Scientist: The target is a Knr4/Smi1-like domain-containing protein from Pseudomonas.

Target sequence: MELKIVGQISAPPIEATTSLERYCRVKLPQDFIEFLQYGNGGIPEKNLFMHEGTDRLIERFLPVMLDPNSEDIGEYDISVVMTALDSRLGDDPDEIGCKLIPFAALFSGDFLCLDFRKNAECPEVVLWDHNQSDDFAPHTEPVAPSFADFKTLLFT

Starting minibinder: MSEEEEEERFSSSSSDKEEYRERMEFEFSILFDKALELIEELIEALESSEDSDDDDDEEKKEKLEKLLRKLTRPLFRMAYVFGDYIESLR

The two are predicted to dock like this:
């Protein structure tokens, strides 16, 4: 099911998504790759989801692109965000890759992430909490068992 | 894997490799900036310790060790991006 998206940029070339997978040492799920084809860096029309009794508001899905410096939303690029959050996304200082990959910014400063920690082949969607996360101590809360399931939670 | 699929993958156009290198150049630049930020924090921590008559050596060590561990992440990632970049030139 495709989301209604506004403000998206062009789909990332495969080189951009391949580079992200190498950087993180993961394989992105097909449902997320398909979303990037039509919703890259966009804002969903249905931008609310309920989590633990509170409505949470999506600011924007994070784009994947070749040259973030050439785009107005380049600061939202997944790799830019991951580099800014850095050690707050992983609990193992010796791990080279990254198993929490942010894909949507919330207005609160929190992020939705694909979580590869339990199942690298079927990442779930979690909420990464910026207030409770610390260096090498990410705080996450479950949201949905997959990206496809997460899309069904969105409302207006 | 068929011979045709292997040839297509191997013969990915040179423009595809240039786009991959372009992305890796960007990734290297943001990692470099992050590493510089952490180096500045490390230098500030070292200078602050020199200026204080601080008897708490264990707390100082823990802070410095944490900064060093944070710094290794962008440095390791830069090394891997650089290695991939070099491999892409073949």
């Amino acid at each position: 099911m495709e989301l209604k998206i506004v403000g998206q940029i062009s789909a990332p070339p495969i080189e951009a998504t391949t580079s992200l997978e190498r950087y993180c040492r993961v394989k992105l799920p097909q449902d997320f790759i398909e979303f990037l084809q039509y919703g890259n860096g966009g804002i969903p029309e249905k931008n609310l989801f309920m989590h633990e009794g509170t409505d949470r508001l999506i600011e924007r899905f994070l784009p994947v692109m070749l040259d973030p410096n050439s785009e107005d939303i380049g600061e939202y690029d997944i790799s830019v965000v991951m580099t800014a959050l850095d050690s707050r996304l992983g609990d193992d200082p010796d791990e080279i890759g990254c198993k929490l990959i942010p894909f949507a910014a919330l207005f609160s400063g929190d992020f939705l992430c694909l979580d590869f920690r339990k199942n690298a082949e079927c990442p779930e969607v979690v909420l990464w909490d910026h207030n409770q996360s610390d260096d090498f101590a990410p705080h996450t809360e479950p949201v949905a068992p997959s990206f496809a399931d997460f899309k069904t939670l969105l409302f207006t | 894997m068929s011979e045709e699929e292997e040839e297509e993958r191997f013969s990915s156009s040179s423009s595809d490799k240039e786009e991959y290198r372009e992305r890796m150049e960007f990734e290297f630049s943001i990692l470099f900036d992050k590493a510089l930020e952490l180096i500045e924090e490390l230098i500030e921590a070292l200078e602050s310790s020199e200026d204080s008559d601080d008897d708490d050596d264990e707390e100082k060590k823990e802070k410095l060790e944490k900064l060093l561990r944070k710094l290794t992440r962008p440095l390791f990632r830069m090394a891997y991006v650089f290695g991939d970049y070099i491999e892409s030139l073949r």

All structures and binding effects here are computed predictions, not measurements.

What happens in the first trial, Y20H with R73H?

Colleague: Predicted binding is much weaker. In the starting design, binder Tyr20 on helix 1 lies against target Glu15, Thr18, Ser19 and Arg22 and hydrogen-bonds to that arginine. Binder Arg73 on helix 2 forms a salt bridge with target Asp86 and touches Ser87 and Phe136. Histidine, shorter and mostly neutral, may fill neither role, but the variant has no reliable modelled placement to confirm this. The starting sequence remains the working design.

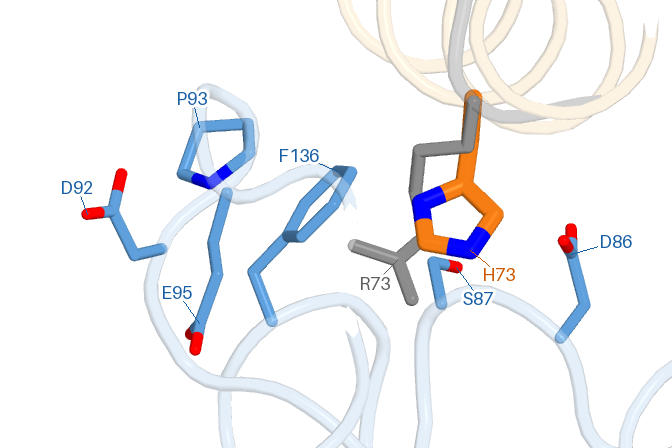
R73H with target Asp86, Ser87 and Phe136, showing the old side chain in gray, the new in orange and target residues in blue. Only one of the repeated predictions is pictured each time, with dashes for its possible hydrogen bonds; the text counts only contacts that most of the models share.

Scientist: What about Y20D with K34N?

Colleague: This is a far poorer predicted binder, and its position on the target is uncertain. Aspartate replaces the binder's Tyr20 ring with a negative charge near target Glu15. Asparagine shortens and neutralizes binder Lys34, which rests against target Thr83 and Asp86. Either substitution could be responsible.

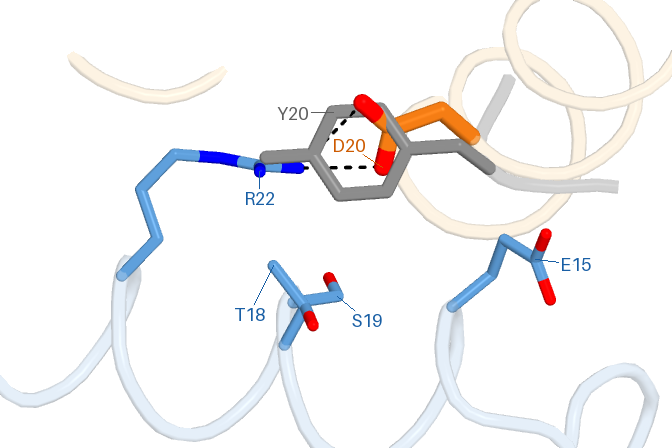
Y20D beside target Glu15, Thr18, Ser19 and Arg22.

Scientist: And K61A, on helix 2?

Colleague: Predicted affinity is higher, so it becomes the working design. Neither lysine nor alanine here touches the target consistently. Elsewhere, binder Met24 and Glu27 gain packing and a salt bridge, respectively, with target Arg22, and binder Lys34 gains a hydrogen bond to the backbone of target Ala84. Alanine may steady the helix, but no direct contact explains the gain.

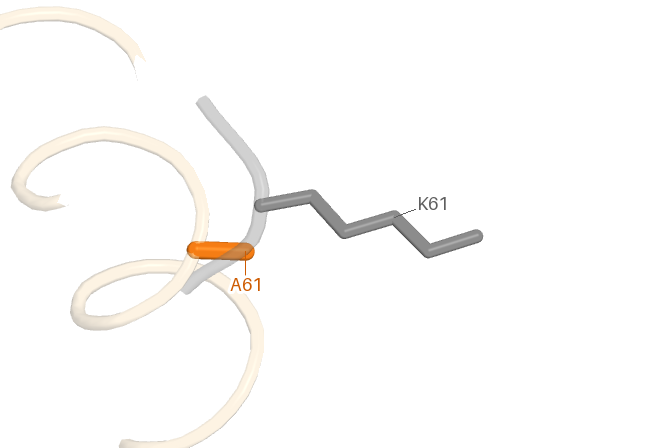
K61A, with no target residue near enough to be drawn.

Scientist: How does E27D with R77I fare?

Colleague: It is predicted to bind much worse, with no dependable arrangement of the complex. Binder Glu27 on helix 1 hydrogen-bonds to target Ser19, pairs with Arg22 and touches Tyr23; aspartate keeps the charge but may lack the reach. Binder Arg77 on helix 2 hydrogen-bonds to the target backbone at Ile96 and Gly97, which an isoleucine side chain cannot do.

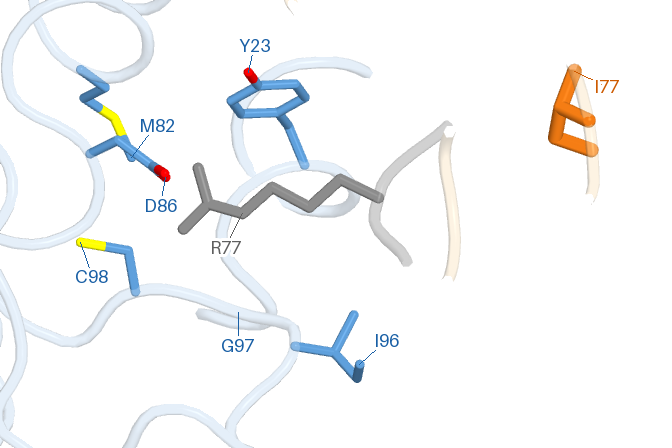
R77I overlaid on the earlier design's pose, near target Tyr23, Ile96 and Gly97.

Scientist: What does R77Y with D84E do?

Colleague: Predicted affinity is far lower, and the binder cannot be placed with confidence. Tyrosine probably cannot reproduce the backbone bonds of the binder's Arg77. Binder Asp84 forms a salt bridge with target Arg22, and glutamate retains that charge, so it looks the milder substitution, though this trial cannot separate them.

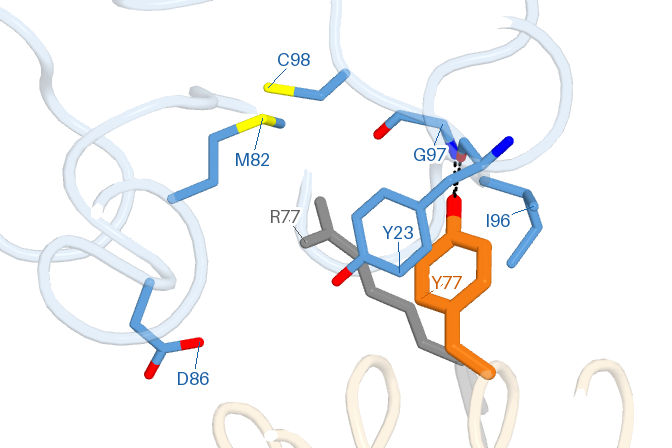
R77Y with target Tyr23, Ile96 and Gly97.

Scientist: What about E19H and L31I, both on helix 1?

Colleague: Predicted binding is weaker. Binder His19 keeps touching target Leu66 but drops glutamate's contact with the similarly charged Glu15. Binder Ile31 still meets target Tyr23, and binder Arg77 gains a hydrogen bond to that tyrosine. Target Arg22 loses its packing with binder Met24 and its salt bridge with binder Glu27. These shifts do not clearly identify a cause.

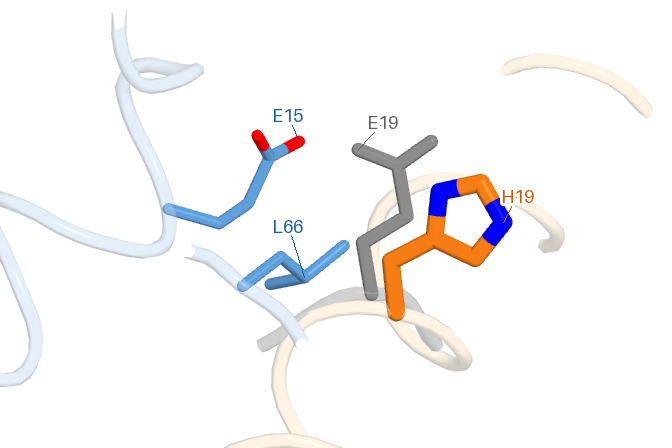
E19H beside target Glu15 and Leu66.

Scientist: And K34Q alone?

Colleague: That makes a much poorer predicted binder. Binder Lys34 lies against target Thr83 and hydrogen-bonds to the Ala84 backbone, whereas the glutamine variant has no trustworthy placement. Glutamine can also donate hydrogen bonds, so lysine's reach or its positive charge near target Asp86 probably matters.

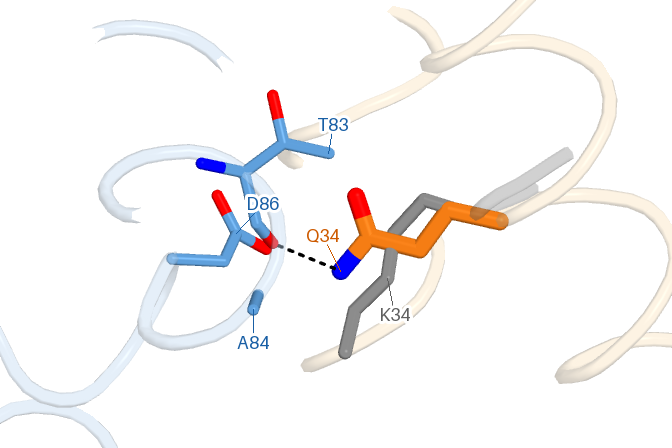
K34Q near target Thr83, Ala84 and Asp86.

Scientist: What comes of R23H with P74I?

Colleague: The pair is predicted to bind worse. Binder Arg23 on helix 1 touches target Ser19 and Leu66, forms a salt bridge with Asp77, and hydrogen-bonds to Ser79 and the Met65 backbone. Histidine reaches only target Met65 and Leu66, bonding to their backbones, so the site may prefer a longer, positive side chain. Binder position 74 only grazes target Asp86 with either residue, though replacing proline could alter helix 2.

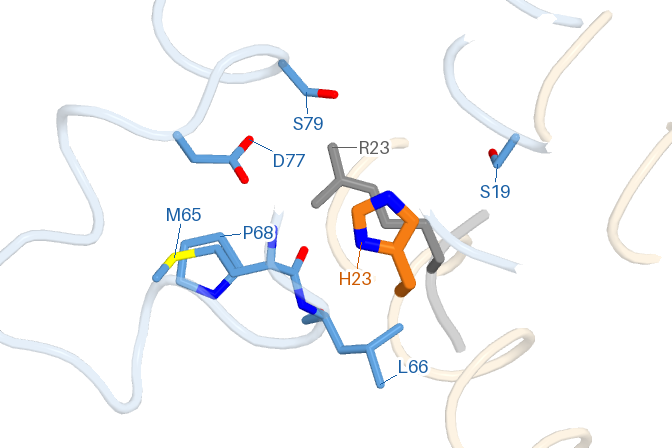
R23H among target Ser19, Met65, Leu66, Asp77 and Ser79.

Scientist: How about D16S with R77E?

Colleague: Predicted binding is far weaker. Binder Ser16 replaces an acid-to-acid approach with a hydrogen bond to target Glu15, which looks favorable. Binder Glu77, however, gives up the backbone bonds to target Ile96 and Gly97, instead touching Tyr23 and pairing with Arg25. Binder Tyr20 also loses its packing against target Ser19 and Arg22. The new interactions apparently do not cover the losses.

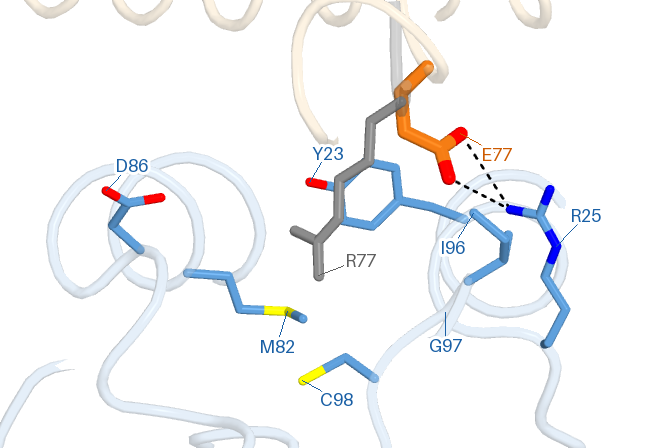
R77E with target Tyr23, Arg25, Ile96 and Gly97.

Scientist: And L31A with R73E?

Colleague: Predicted affinity is much lower. Binder Ala31 no longer reaches target Tyr23. Binder Glu73 hydrogen-bonds to target Tyr23 and the Gly97 backbone, but loses arginine's salt bridge to Asp86, its bond to the Glu95 backbone and its surrounding packing. Binder Lys34 and Lys70 pair with target Asp86 instead. Both the lost hydrophobic contact and the charge reversal in an acidic region are plausible costs.

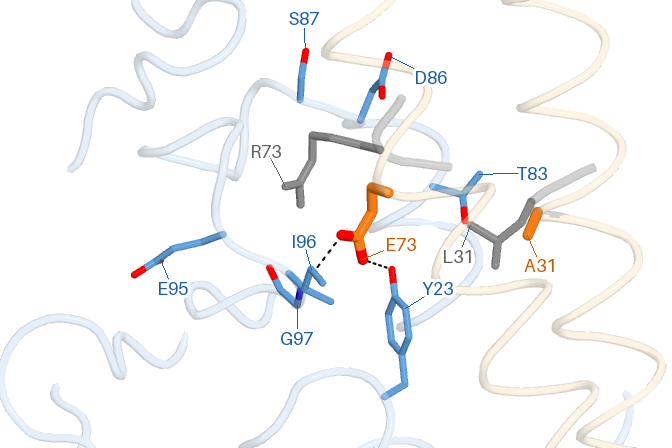
R73E and L31A near target Tyr23, Asp86, Glu95 and Gly97.

Scientist: What does K70L do by itself?

Colleague: It is predicted to bind far worse, and no convincing complex emerges. Binder Lys70 on helix 2 lies along target Asp135 and Phe136 and forms a salt bridge with the aspartate. Leucine offers a nonpolar surface but no charge, which suggests that the ion pair is important.

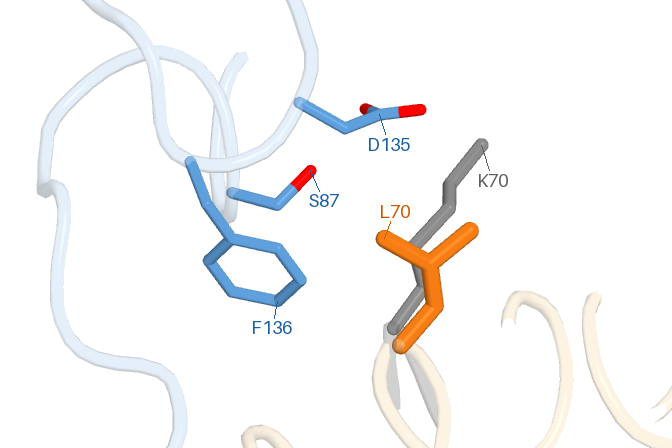
K70L beside target Ser87, Asp135 and Phe136.

Scientist: And E19L?

Colleague: Predicted binding is about the same, so the working design still carries only K61A. Binder Leu19 touches target Glu15 and Leu66 as glutamate does, without the like charge. The target Arg22 contacts lost with E19H and L31I disappear here too, so their loss alone probably does not explain that earlier decline.

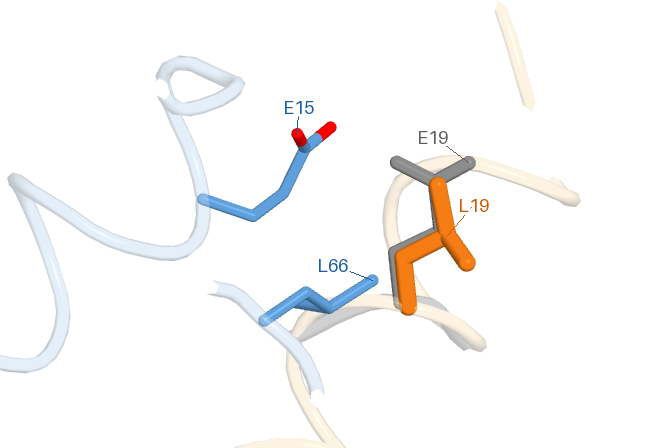
E19L with target Glu15 and Leu66.

Scientist: How does S13E with V81F fare?

Colleague: It is a better predicted binder, and both substitutions enter the working design. Binder Val81 on helix 2 hardly reaches target Tyr23, while phenylalanine settles against Arg22, Tyr23 and Ile96. Binder Arg77 gains a backbone bond to target Tyr23 and packing with Ile96, although binder Lys34 and Arg73 lose some packing. Binder position 13 has no lasting contact either way, so the larger ring is the likelier contributor, though it is not tested alone.

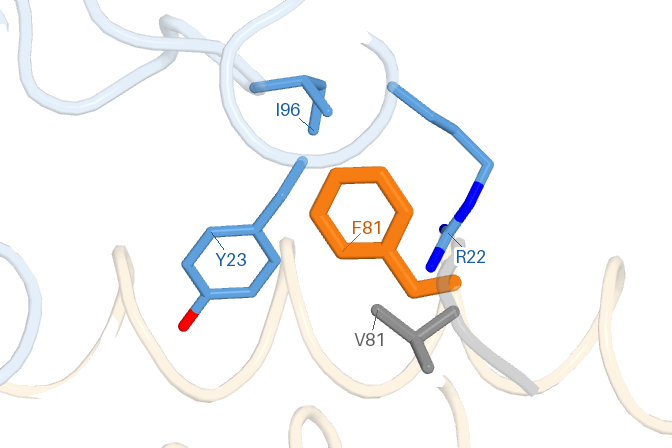
V81F near target Arg22, Tyr23 and Ile96.

Scientist: What about F76R with R77L?

Colleague: Predicted binding is much weaker. At binder position 76, arginine trades phenylalanine's contact with target Ile96 for a salt bridge and backbone bond with Asp94. Binder Leu77 keeps the packing against target Tyr23 and Ile96 but loses the hydrogen bonds to their backbones. Binder Phe81 also parts from target Ile96. Packing alone may be insufficient at binder position 77.

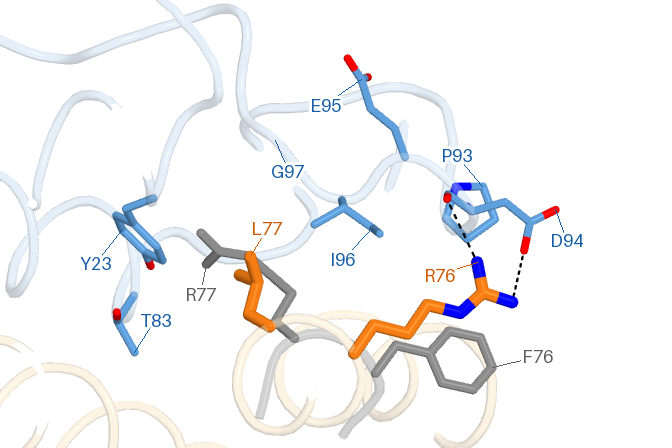
R77L and F76R with target Tyr23, Asp94 and Ile96.

Scientist: And F76R with R69K?

Colleague: This pair is predicted to bind better and joins the working design. Binder Arg76 hydrogen-bonds to the backbone of target Asp94 while retaining contact with Ile96. Binder Lys69 touches target Pro93 as well as Phe136, and binder Lys34 regains target Thr83. This points to R77L as the likely liability in the previous trial, but does not tell us which substitution brings the gain here.

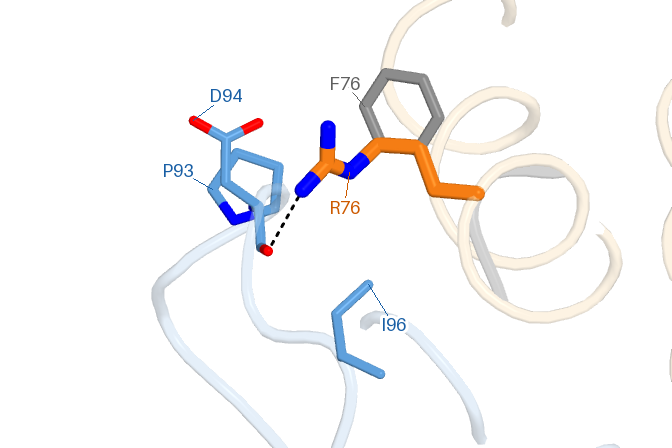
F76R beside target Pro93, Asp94 and Ile96.

Scientist: What happens with D16E and F81H?

Colleague: Predicted affinity is essentially unchanged, and neither is kept. Binder Glu16 still puts a negative charge beside target Glu15. Binder His81 exchanges phenylalanine's packing for a hydrogen bond to target Arg22, while binder Asp84 gains a salt bridge with target Arg25. Polar contacts may be compensating for the lost packing.

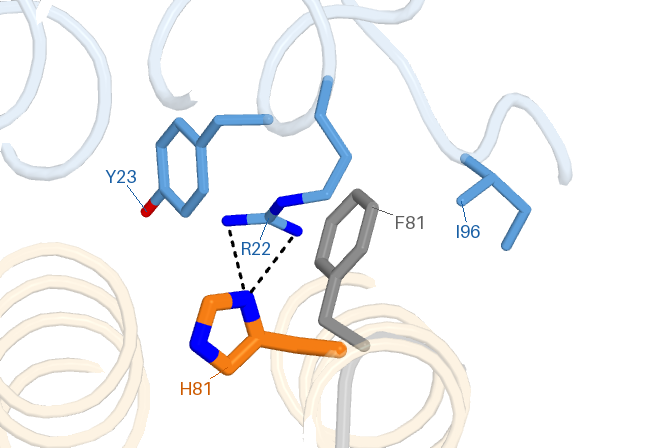
F81H with target Arg22, Tyr23 and Ile96.

Scientist: How about K34Y with R77F?

Colleague: The result is a far poorer predicted binder. Binder Tyr34 still touches target Thr83 and Asp86 and hydrogen-bonds to the latter, but loses the positive charge and the Ala84 backbone bond. Binder Phe77 lies against target Tyr23, Ile96 and Gly97 without arginine's hydrogen bonds. Both rings find contacts, so the missing charges and backbone bonds are a plausible explanation.

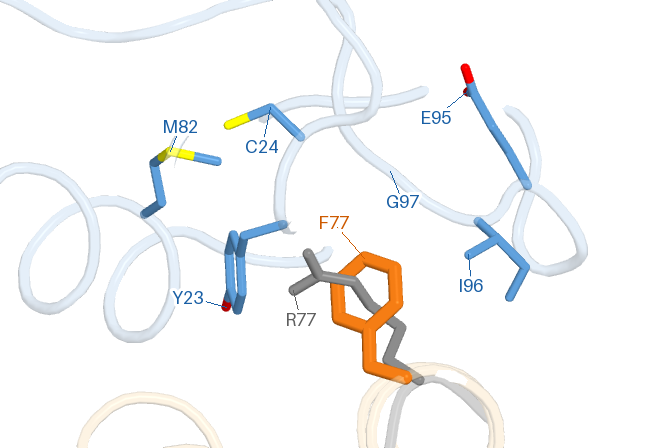
R77F near target Tyr23, Ile96 and Gly97.

Scientist: And R23K with M24Y?

Colleague: Predicted binding is stronger, and both are carried forward. Binder Lys23 keeps the contacts with target Ser19, Leu66 and the Met65 backbone, but not Asp77 or Ser79, so those seem dispensable. Binder Tyr24 has no persistent contact, and binder Tyr20 now meets target Arg22 in place of methionine. Close like-charge approaches also vanish, between binder Asp16 and Glu19 and target Glu15, and between binder Glu22 and target Asp67. Reduced repulsion may help, though neither substitution can be credited alone.

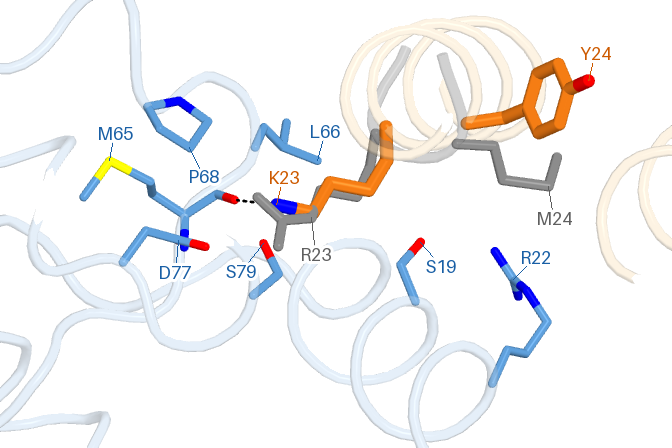
R23K and M24Y among target Ser19, Arg22, Met65, Leu66 and Asp77.

Scientist: Which design is best overall?

Colleague: That one, which carries S13E, R23K, M24Y, K61A, R69K, F76R and V81F. It is predicted to bind far better than the start, and its interface is modelled with confidence.

Final sequence: MSEEEEEERFSSESSDKEEYREKYEFEFSILFDKALELIEELIEALESSEDSDDDDDEEKAEKLEKLLKKLTRPLRRMAYFFGDYIESLR

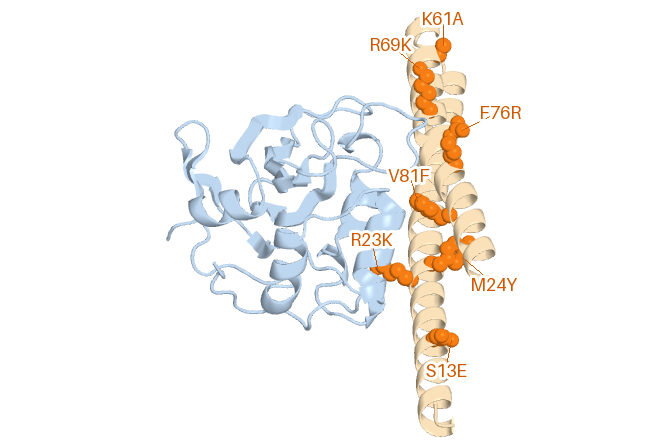
The final complex, with the target in pale blue, the binder in pale orange and side chains that differ from the start as orange spheres.

Scientist: So what does this target want from a binder?

Colleague: The predictions favor long, positive side chains facing its acids and accessible backbone. Single substitutions support binder Lys34, beside target Ala84 and Asp86, and binder Lys70, paired with target Asp135. Binder Arg73 at target Asp86 and binder Arg77 at the backbone of target Tyr23 and Ile96 also appear important, though they are only ever changed alongside another residue. Binder Lys23, at the target Met65 backbone, and binder Arg76, at target Asp94, fit the same pattern.

Around these, the modelled interface uses bulky packing groups: binder Tyr20 against target Glu15 and Arg22, binder Phe26 and Ile30 against target Val80 and Thr83, and binder Leu31, Tyr80 and Phe81 around target Tyr23 and Ile96. Binder position 19 tolerates leucine, and 81 appears to tolerate histidine.

The predictions argue against neutralizing or reversing the binder's charges at 34, 70, 73 and 77 and, less certainly, against shrinking its Tyr20 or Leu31. They also disfavor hydrophobic replacements that keep the packing but give up hydrogen bonds to the target's backbone.